# Tuning a nanobody against gamma-butyrobetaine dioxygenase

The target is gamma-butyrobetaine dioxygenase from Maioricimonas rarisocia, or possibly one domain of it, and the binder is a 120-residue nanobody.

Target sequence: MASIPSNIRALSEEHVLELTWPDGRVQRIPFVYLRGECPCAECVHEVTGEKLIDVDSIPRDVHPTKLGLSGNYALRIVWSDGHFAGLYTWDRLSGLKESGPDAAR

Starting nanobody: QVQLQESGGGLVQAGGSLRLSCAASGSISSIFLMGWYRQAPGKEREFVAGILSGGGTAYADSVKGRFTISRDNDTVYLQMNSLKPEDTAVYYCAARGFTIGSKREDLAYWGQGTQVTVSS

Predicted starting complex, target first:
Amino acid sequence: MASIPSNIRALSEEHVLELTWPDGRVQRIPFVYLRGECPCAECVHEVTGEKLIDVDSIPRDVHPTKLGLSGNYALRIVWSDGHFAGLYTWDRLSGLKESGPDAAR
Amino acid sequence: QVQLQESGGGLVQAGGSLRLSCAASGSISSIFLMGWYRQAPGKEREFVAGILSGGGTAYADSVKGRFTISRDNDTVYLQMNSLKPEDTAVYYCAARGFTIGSKREDLAYWGQGTQVTVSS
């Protein structure tokens, strides 16, 4: 189980969500990639795990408009394309790659 | 618009304990994380422990098992047990809001710091 981050920043000029972890590691996740990795039932099939979202349809300028917490276990992100159902657990965030969707699969 | 007041620092022998307190006031509803950082002479400020508004906690590896962060309303505590000379530093309370948009600086508020000195 990943610990909580020590800082979270949505950096619009760099188009990344930046997470600082307690050990000092800085993780930078591109917004488009993060949006495509949304785990909600609209984006991922609950039974098969298959992505339901068309990653090519994600606006290149997609960005968070609001950040919040869900309890002690997840980050809630409201996206500029209107999507807001996704809860990103700390474990999921810590495991995301810093590369774009094509490189991450 | 958020003010943080630390207390509880001091001098203690190795193996001893101290409890730091941080009282927050002002516009605290926007704060998602409160915690403690420390800075020893000649070193950069480093994360020690943090607590989310929702209750989750995190610790630097160097303090796990010895330090415990907790919160009672707007006051955050750091219980520091089994203190070592290496824990000697100025301890700062910090409160962080989410940063979104073109701002490059953290939305962070800091206390004035409290000295902790651990003698061998």

Residues are numbered sequentially along each chain, not by an antibody numbering scheme. All structures and binding outcomes here come from computational prediction, and none has been measured in an experiment.

The site centres on the target's N-terminal stretch, Ser3 to Glu14, which includes a strand from Ser6 to Leu11. Beside it lie Pro22, a second strand from Thr65 to Leu69, and Asn72, Leu75 and Trp90.

In the starting model, the nanobody's CDR3 runs along the first strand, with Thr99 and Gly101 making backbone-to-backbone hydrogen bonds to it. Phe98 of CDR3, Phe32 of CDR1 and Leu52 of CDR2 cover largely nonpolar target surface around Ile4, Ile8 and Leu69, while framework Phe47 rests against the target's Ser6 and Pro22. Each trial mutates the running best, initially this starting design, and is compared with it.

## Trial 1: K103S

K103S leaves predicted binding essentially unchanged. The binder's Lys103, in CDR3, has no consistent contact with the target, and the serine only grazes the target's Arg9. Shortening the side chain and removing its charge appears to trade very little in this setting. The starting design remains the running best.

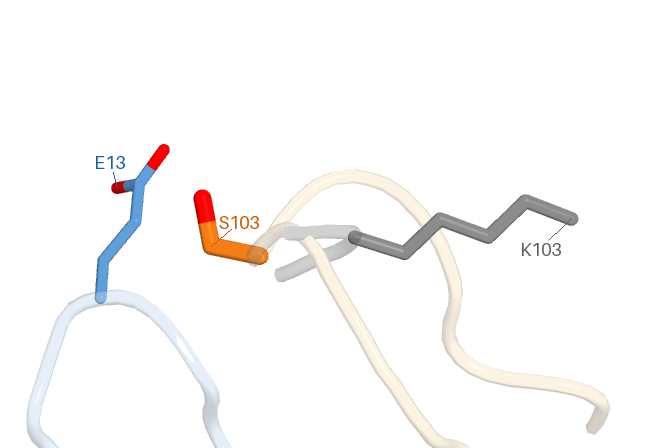
K103S near target Glu13, with the old side chain in gray, the new one in orange and target residues in blue. Dashes in these pictures mark polar contacts in a single prediction; some don't hold up in repeat predictions, and the text doesn't count them.

## Trial 2: E105D

With E105D, the modelled interaction is about as strong as before. Both acids at this CDR3 position only brush the target's Arg9, so the shorter side chain keeps the charge and has little contact to give up. The backbone hydrogen bond between binder Gly101 and target Ala10 disappears, at no evident net cost. The mutation is not kept.

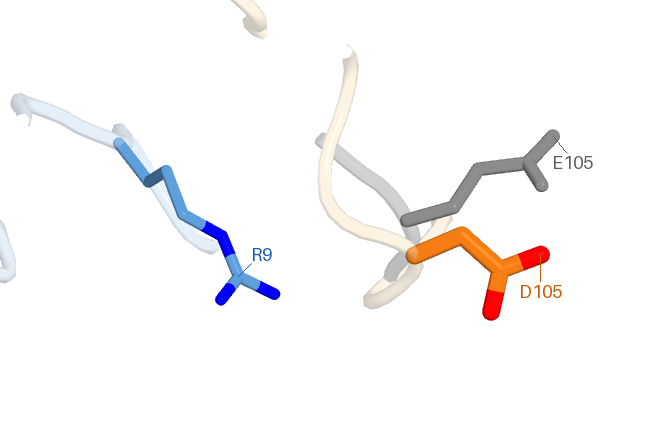
E105D beside target Arg9.

## Trial 3: F98M+T99E+D106L

F98M+T99E+D106L is predicted to impair binding severely. The variant has no reliable docked position, so only the old contacts can guide us. The binder's Phe98 lies against target Ile8, Leu67, Gly68, Leu69 and Leu75. Its Thr99 touches target Arg9 and pairs with the backbone of Ala10, and its Asp106 hydrogen-bonds to target Asn7.

Methionine lacks the broad, rigid face of a ring, glutamate adds charge at the paired strand, and leucine's side chain cannot hydrogen-bond. Any of these CDR3 changes could be responsible, and all are dropped.

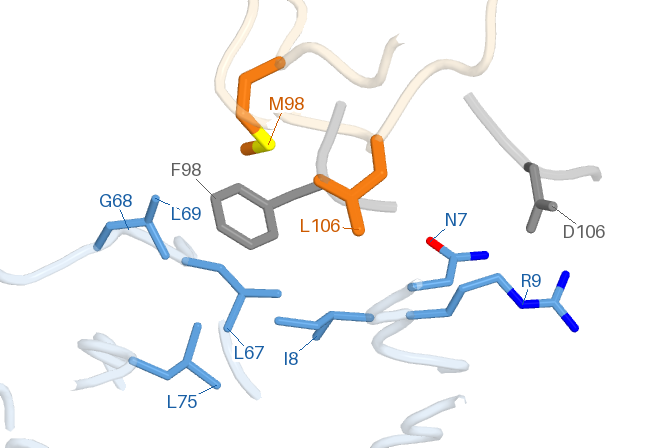
F98M and D106L laid onto the earlier design's pose, with target Asn7 to Arg9, Leu67 to Leu69 and Leu75.

## Trial 4: D106Y

D106Y alone is predicted to diminish binding sharply. Again the nanobody finds no dependable placement. Tyrosine replaces the small acid that hydrogen-bonds to target Asn7 with a bulky, neutral ring. Since the leucine in trial 3 is also larger and uncharged, this position may need a compact polar group, either for the contact or for the shape of CDR3. Asp106 stays.

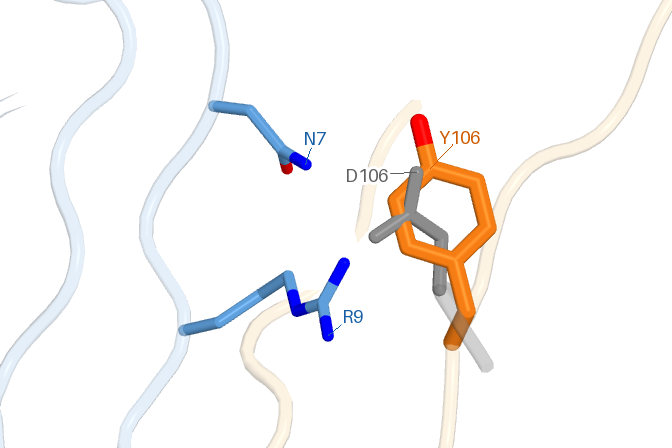
D106Y with target Asn7 and Arg9.

## Trial 5: L107N

L107N is predicted to improve binding. The binder's Leu107, near the end of CDR3, makes no lasting contact. Asparagine hydrogen-bonds to target Asn7 and to the backbone of Ile8, and lies against Arg9. Its amide can both donate and accept hydrogen bonds, which probably suits this polar strand edge better than a hydrocarbon does.

The rest of the loop adjusts too. Binder Ile100 gains contact with target Pro64 and Thr65, and binder Ser102 pairs with the backbone of target Glu13, while binder Thr99 stops resting on Arg9. The L107N variant becomes the running best.

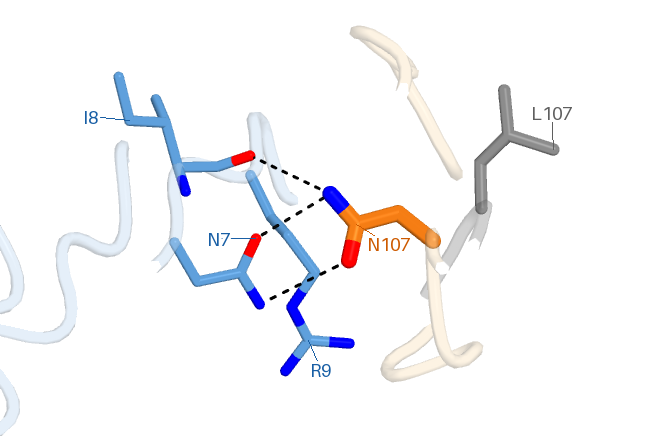
L107N with target Asn7, Ile8 and Arg9.

## Trial 6: K103S

Made on top of L107N, K103S is predicted to boost binding. Here the binder's Lys103 starts out against target Glu13. The serine hydrogen-bonds to target Glu14 through its side chain, and to Arg9 and Glu14 through its backbone. The neighbouring binder Arg104 swaps a salt bridge with target Glu18 for one with Glu13 and leaves the like charge of target Arg9, while binder Ser102 loses its backbone bond to Glu13.

The same mutation makes no difference in trial 1. Asn107 may position the loop so that a small hydroxyl side chain can now reach partners, a reason to retest neutral mutations when their surroundings change. The running best now carries L107N+K103S.

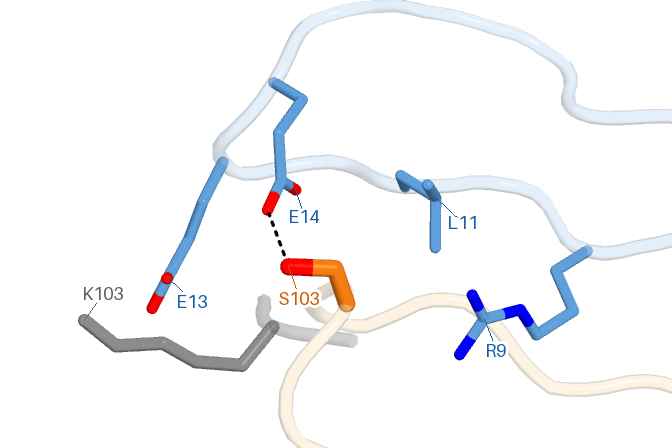
K103S with target Arg9, Leu11, Glu13 and Glu14.

## Trial 7: G54D+F98L+G101P

The modelled interaction gets far weaker with G54D+F98L+G101P. No trustworthy complex emerges. The binder's Gly54, in CDR2, lies just within reach of target Leu69, Gly71 and Asn72, where an aspartate might not fit. Leucine at binder position 98 offers the nonpolar patch less surface than phenylalanine.

The binder's Gly101 pairs with the backbones of target Ala10 and Ser12, whereas proline has no backbone NH to donate and restricts the loop's shape. The three effects cannot be separated, and none of the mutations is kept.

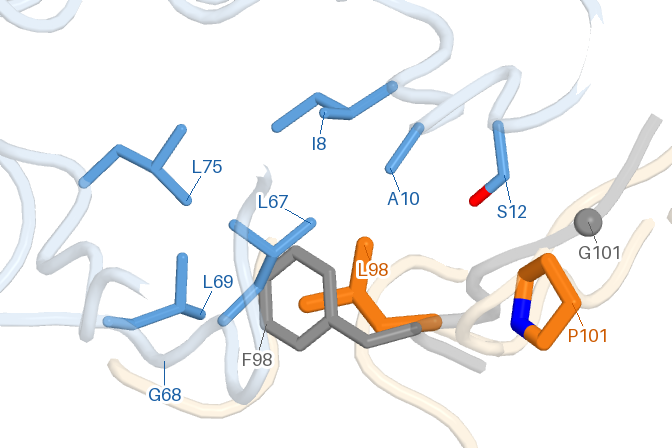
F98L and G101P with target Ile8, Ala10, Ser12, Leu67 to Leu69 and Leu75.

## Trial 8: G97E

G97E makes no appreciable difference to predicted binding. Neither glycine nor glutamate at this CDR3 position holds a contact with the target. Further along, binder Arg104 trades its salt bridge from target Glu13 back to Glu18, nears Arg9 again, and takes over Ser103's backbone bond to that residue. These polar arrangements seem roughly interchangeable. The running best is unchanged.

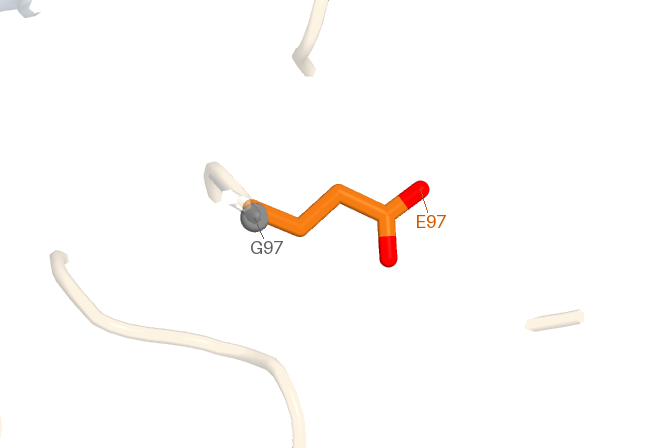
G97E, with no target residue close enough to be drawn.

## Trial 9: S102K

S102K is predicted to impair binding. The binder's Ser102 sits against target Glu13, so a positive charge might look attractive. Yet the lysine only skims target Leu11, and binder Arg104 loses its salt bridge to Glu13. That bridge is lost harmlessly in trial 8, where another replaces it. Here none does, and the long lysine may also fit the loop poorly. Ser102 is retained.

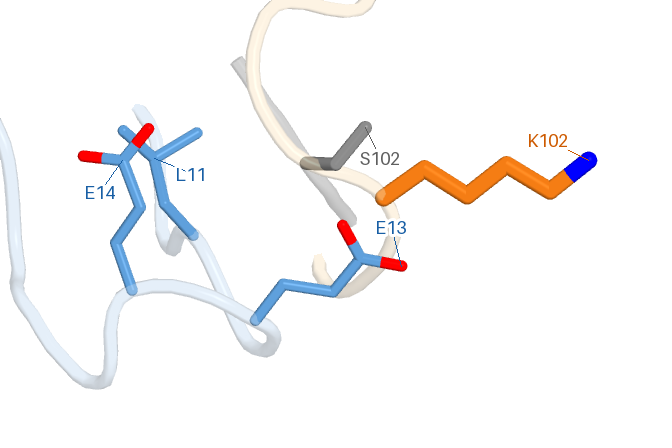
S102K with target Leu11, Glu13 and Glu14.

## Trial 10: N107T

With N107T, the modelled interaction weakens greatly. Threonine keeps none of the asparagine's contacts with target Asn7, Ile8 and Arg9. Binder Ser103 also loses its backbone bond to Arg9 and its side-chain bond to Glu14, while binder Arg104 shifts from target Glu13 to Glu14 and Arg9.

Polarity alone is evidently not enough. Leucine has the length but no hydrogen-bonding group, and threonine has a hydroxyl but less reach, suggesting that the position needs both. Asn107 stays.

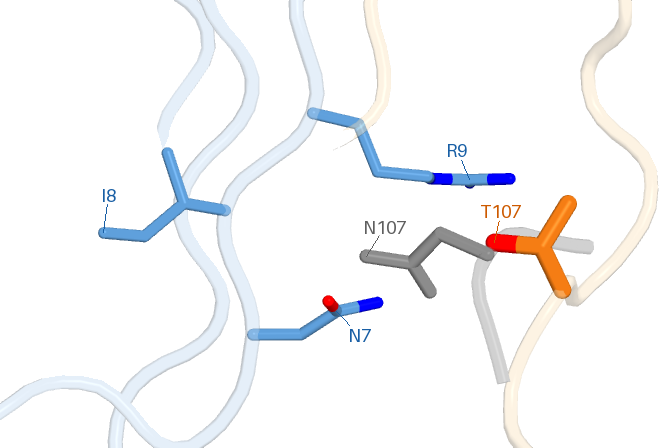
N107T with target Asn7, Ile8 and Arg9.

## Trial 11: T57F

T57F is predicted to diminish binding. The binder's Thr57, in CDR2, makes only glancing contact with target Ser3 and Ile4, and the larger ring adds nothing to it. In CDR3, binder Thr99 regains contact with target Arg9, but Asn107 loses its hold on Asn7, Ile8 and Arg9. That loss could account for the result, although the contacts do not show how a CDR2 mutation causes it. The mutation is discarded.

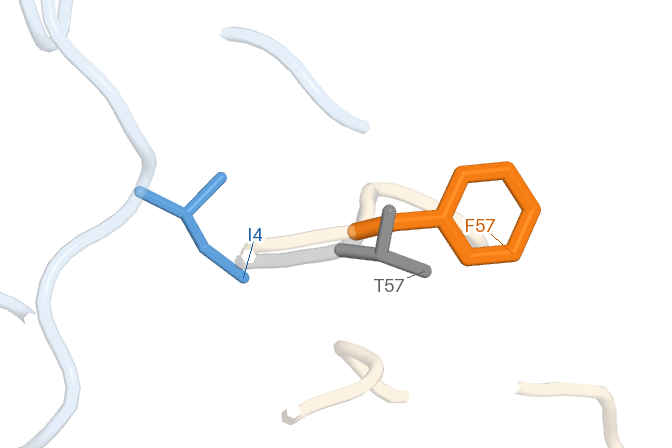
T57F beside target Ile4.

## Trial 12: I31V

Predicted binding holds steady with I31V. The binder's residue 31, in CDR1, has no persistent target contact as either isoleucine or valine. Removing one carbon while keeping a branched, nonpolar side chain probably disturbs little. The running best stays as it is.

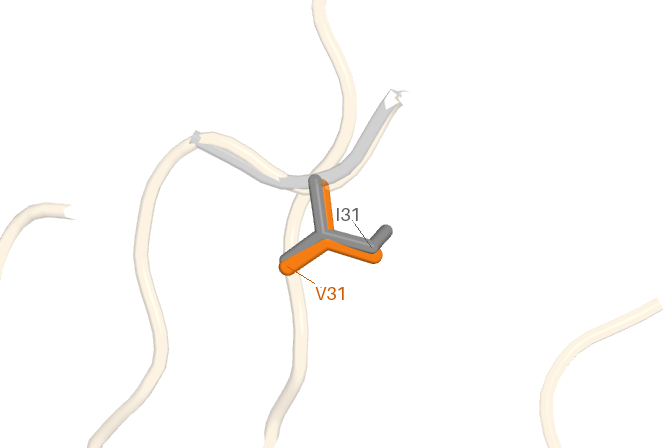
I31V, with no target residue near enough to be shown.

## Trial 13: I28T

I28T is predicted neither to improve nor to impair binding. This CDR1 position also stays clear of the target before and after mutation. It appears to tolerate a change from nonpolar to polar, as one might expect outside the interface. The mutation is not carried forward.

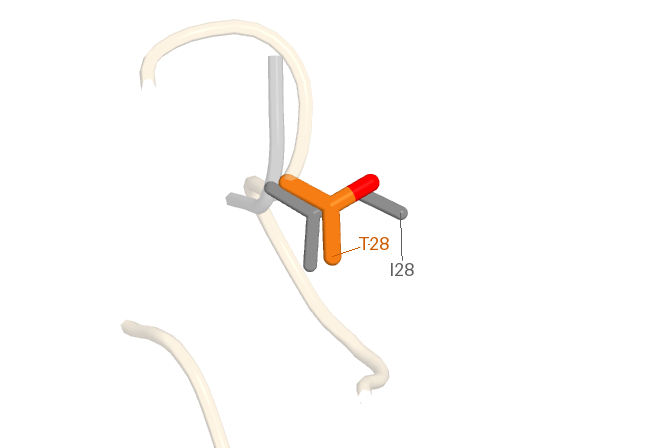
I28T, with no target residue within drawing range.

## Trial 14: L52E

L52E is predicted to impair binding drastically. The binder's Leu52, in CDR2, nestles against target Ile4, Leu69, Asn72 and Trp90, and with glutamate there is no credible bound arrangement. A likely reason is that the carboxylate would have to shed water to enter a mostly nonpolar site, with no positive partner among those residues. Leu52 is kept.

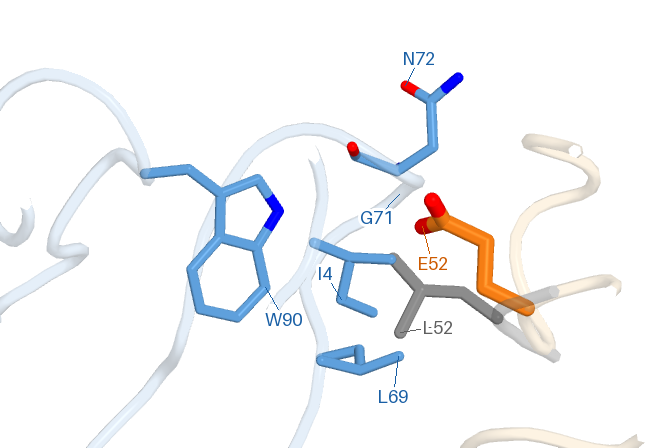
L52E with target Ile4, Leu69, Gly71, Asn72 and Trp90.

## Trial 15: A58F

The modelled interaction becomes much weaker with A58F. The binder's Ala58, in CDR2, fits against target Ile4 and Pro22, and the variant cannot be docked with any certainty. Both side chains are nonpolar, so size is the probable problem: a space that holds a methyl group may have no room for a ring. Ala58 remains.

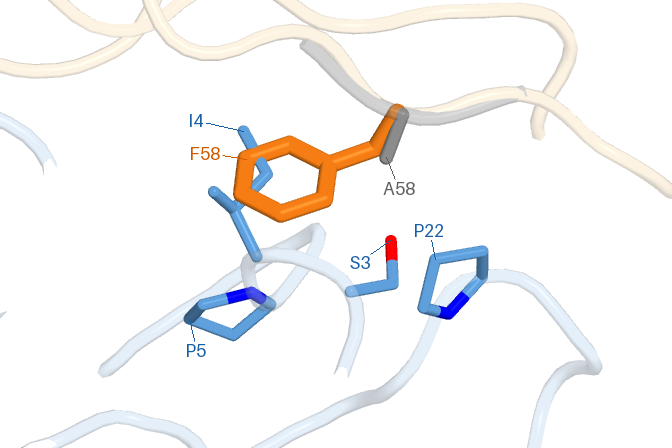
A58F laid onto the earlier design's pose, with target Ser3, Ile4, Pro5 and Pro22.

## Trial 16: I31V+L33V+G97E

Together, I31V+L33V+G97E are predicted to boost binding. Binder positions 31 and 97 still make no regular contact with the target. In CDR1, Leu33 presses against target Ser6, whereas the shorter valine touches it only lightly.

I31V and G97E are each neutral alone, which points toward L33V, but it is never tested by itself and the mutations may act jointly. With no new contact to explain the gain, the cause remains uncertain. All three join the running best.

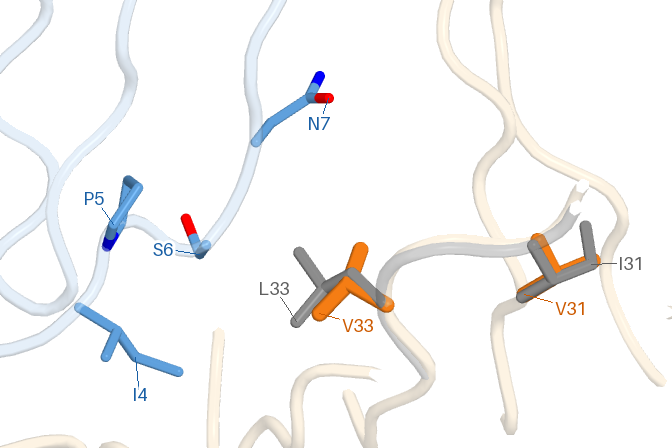
L33V and I31V with target Ile4, Pro5, Ser6 and Asn7.

## Trial 17: S102V+S103A+E105Q

S102V+S103A+E105Q is predicted to diminish binding greatly. In CDR3, Val102 still lies against target Glu13. Ala103 rests on target Leu11 but loses the serine's hydrogen bonds to Arg9 and Glu14. Gln105 merely brushes target Arg9, to which the backbone of Glu105 is hydrogen-bonded in the running best.

Binder Phe32 gains contact with target Asn7, and binder Ile100 with target Pro64, apparently without compensating. Losing the polar network is a plausible cause, though no single mutation can be blamed. None is kept.

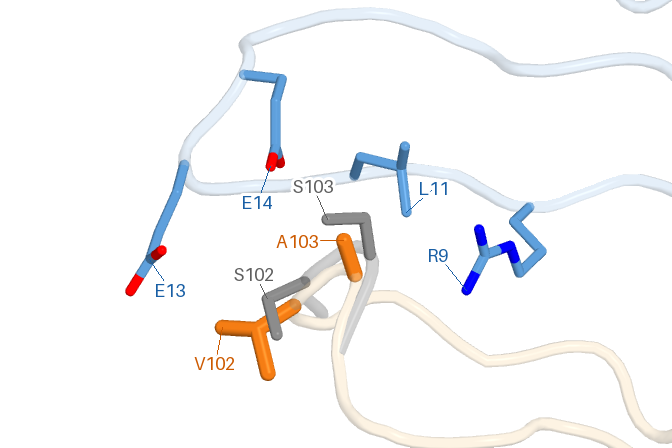
S103A and S102V with target Arg9, Leu11, Glu13 and Glu14.

## The final design

The best design overall comes from trial 16 and carries I31V+L33V+G97E+K103S+L107N. Its predicted binding is far stronger than that of the starting nanobody, and its interface is modelled with confidence.

Final nanobody: QVQLQESGGGLVQAGGSLRLSCAASGSISSVFVMGWYRQAPGKEREFVAGILSGGGTAYADSVKGRFTISRDNDTVYLQMNSLKPEDTAVYYCAAREFTIGSSREDNAYWGQGTQVTVSS

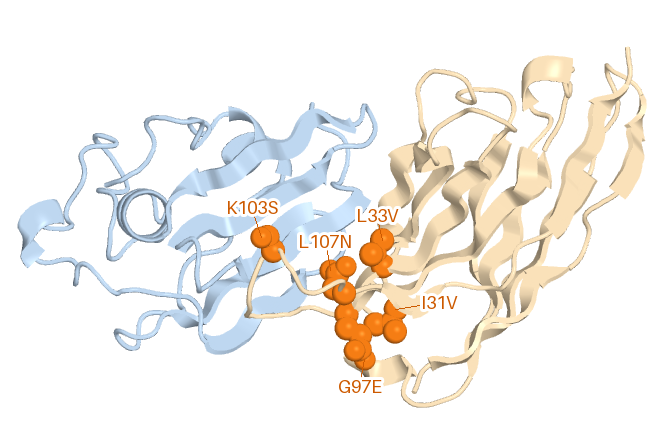
The whole final complex, with the target in pale blue, the binder in pale orange and side chains that differ from the start as orange spheres.

## What this target wants from a binder

The predictions favor nonpolar side chains of the right size over the target's Ile4, Ile8, Pro22, Leu67, Leu69, Leu75 and Trp90. The binder's Phe32, Phe47, Leu52, Ala58 and Phe98 cover this surface. Keep position 52 nonpolar and position 58 small. Phe98 also looks worth preserving, though it is only ever replaced alongside other mutations.

Along the target's Asn7 to Glu14, the predictions favor well-placed hydrogen bonds from CDR3. Binder Thr99 and Gly101 supply backbone pairing, Asn107 reaches the strand edge, and Ser103, in the company of Asn107, engages Arg9 and Glu14. Serine suits position 102 better than lysine, and Arg104 finds a nearby target glutamate. Asp106 is best retained too, even though its bond to Asn7 is absent from the final model.

Binder positions 28, 31 and 97 tolerate the substitutions tried, and valine at 33 is favored in combination. The predictions argue against an acid at 52, aromatic rings at 57, 58 or 106, threonine at 107, and stripping several polar contacts from positions 102 to 105 at once.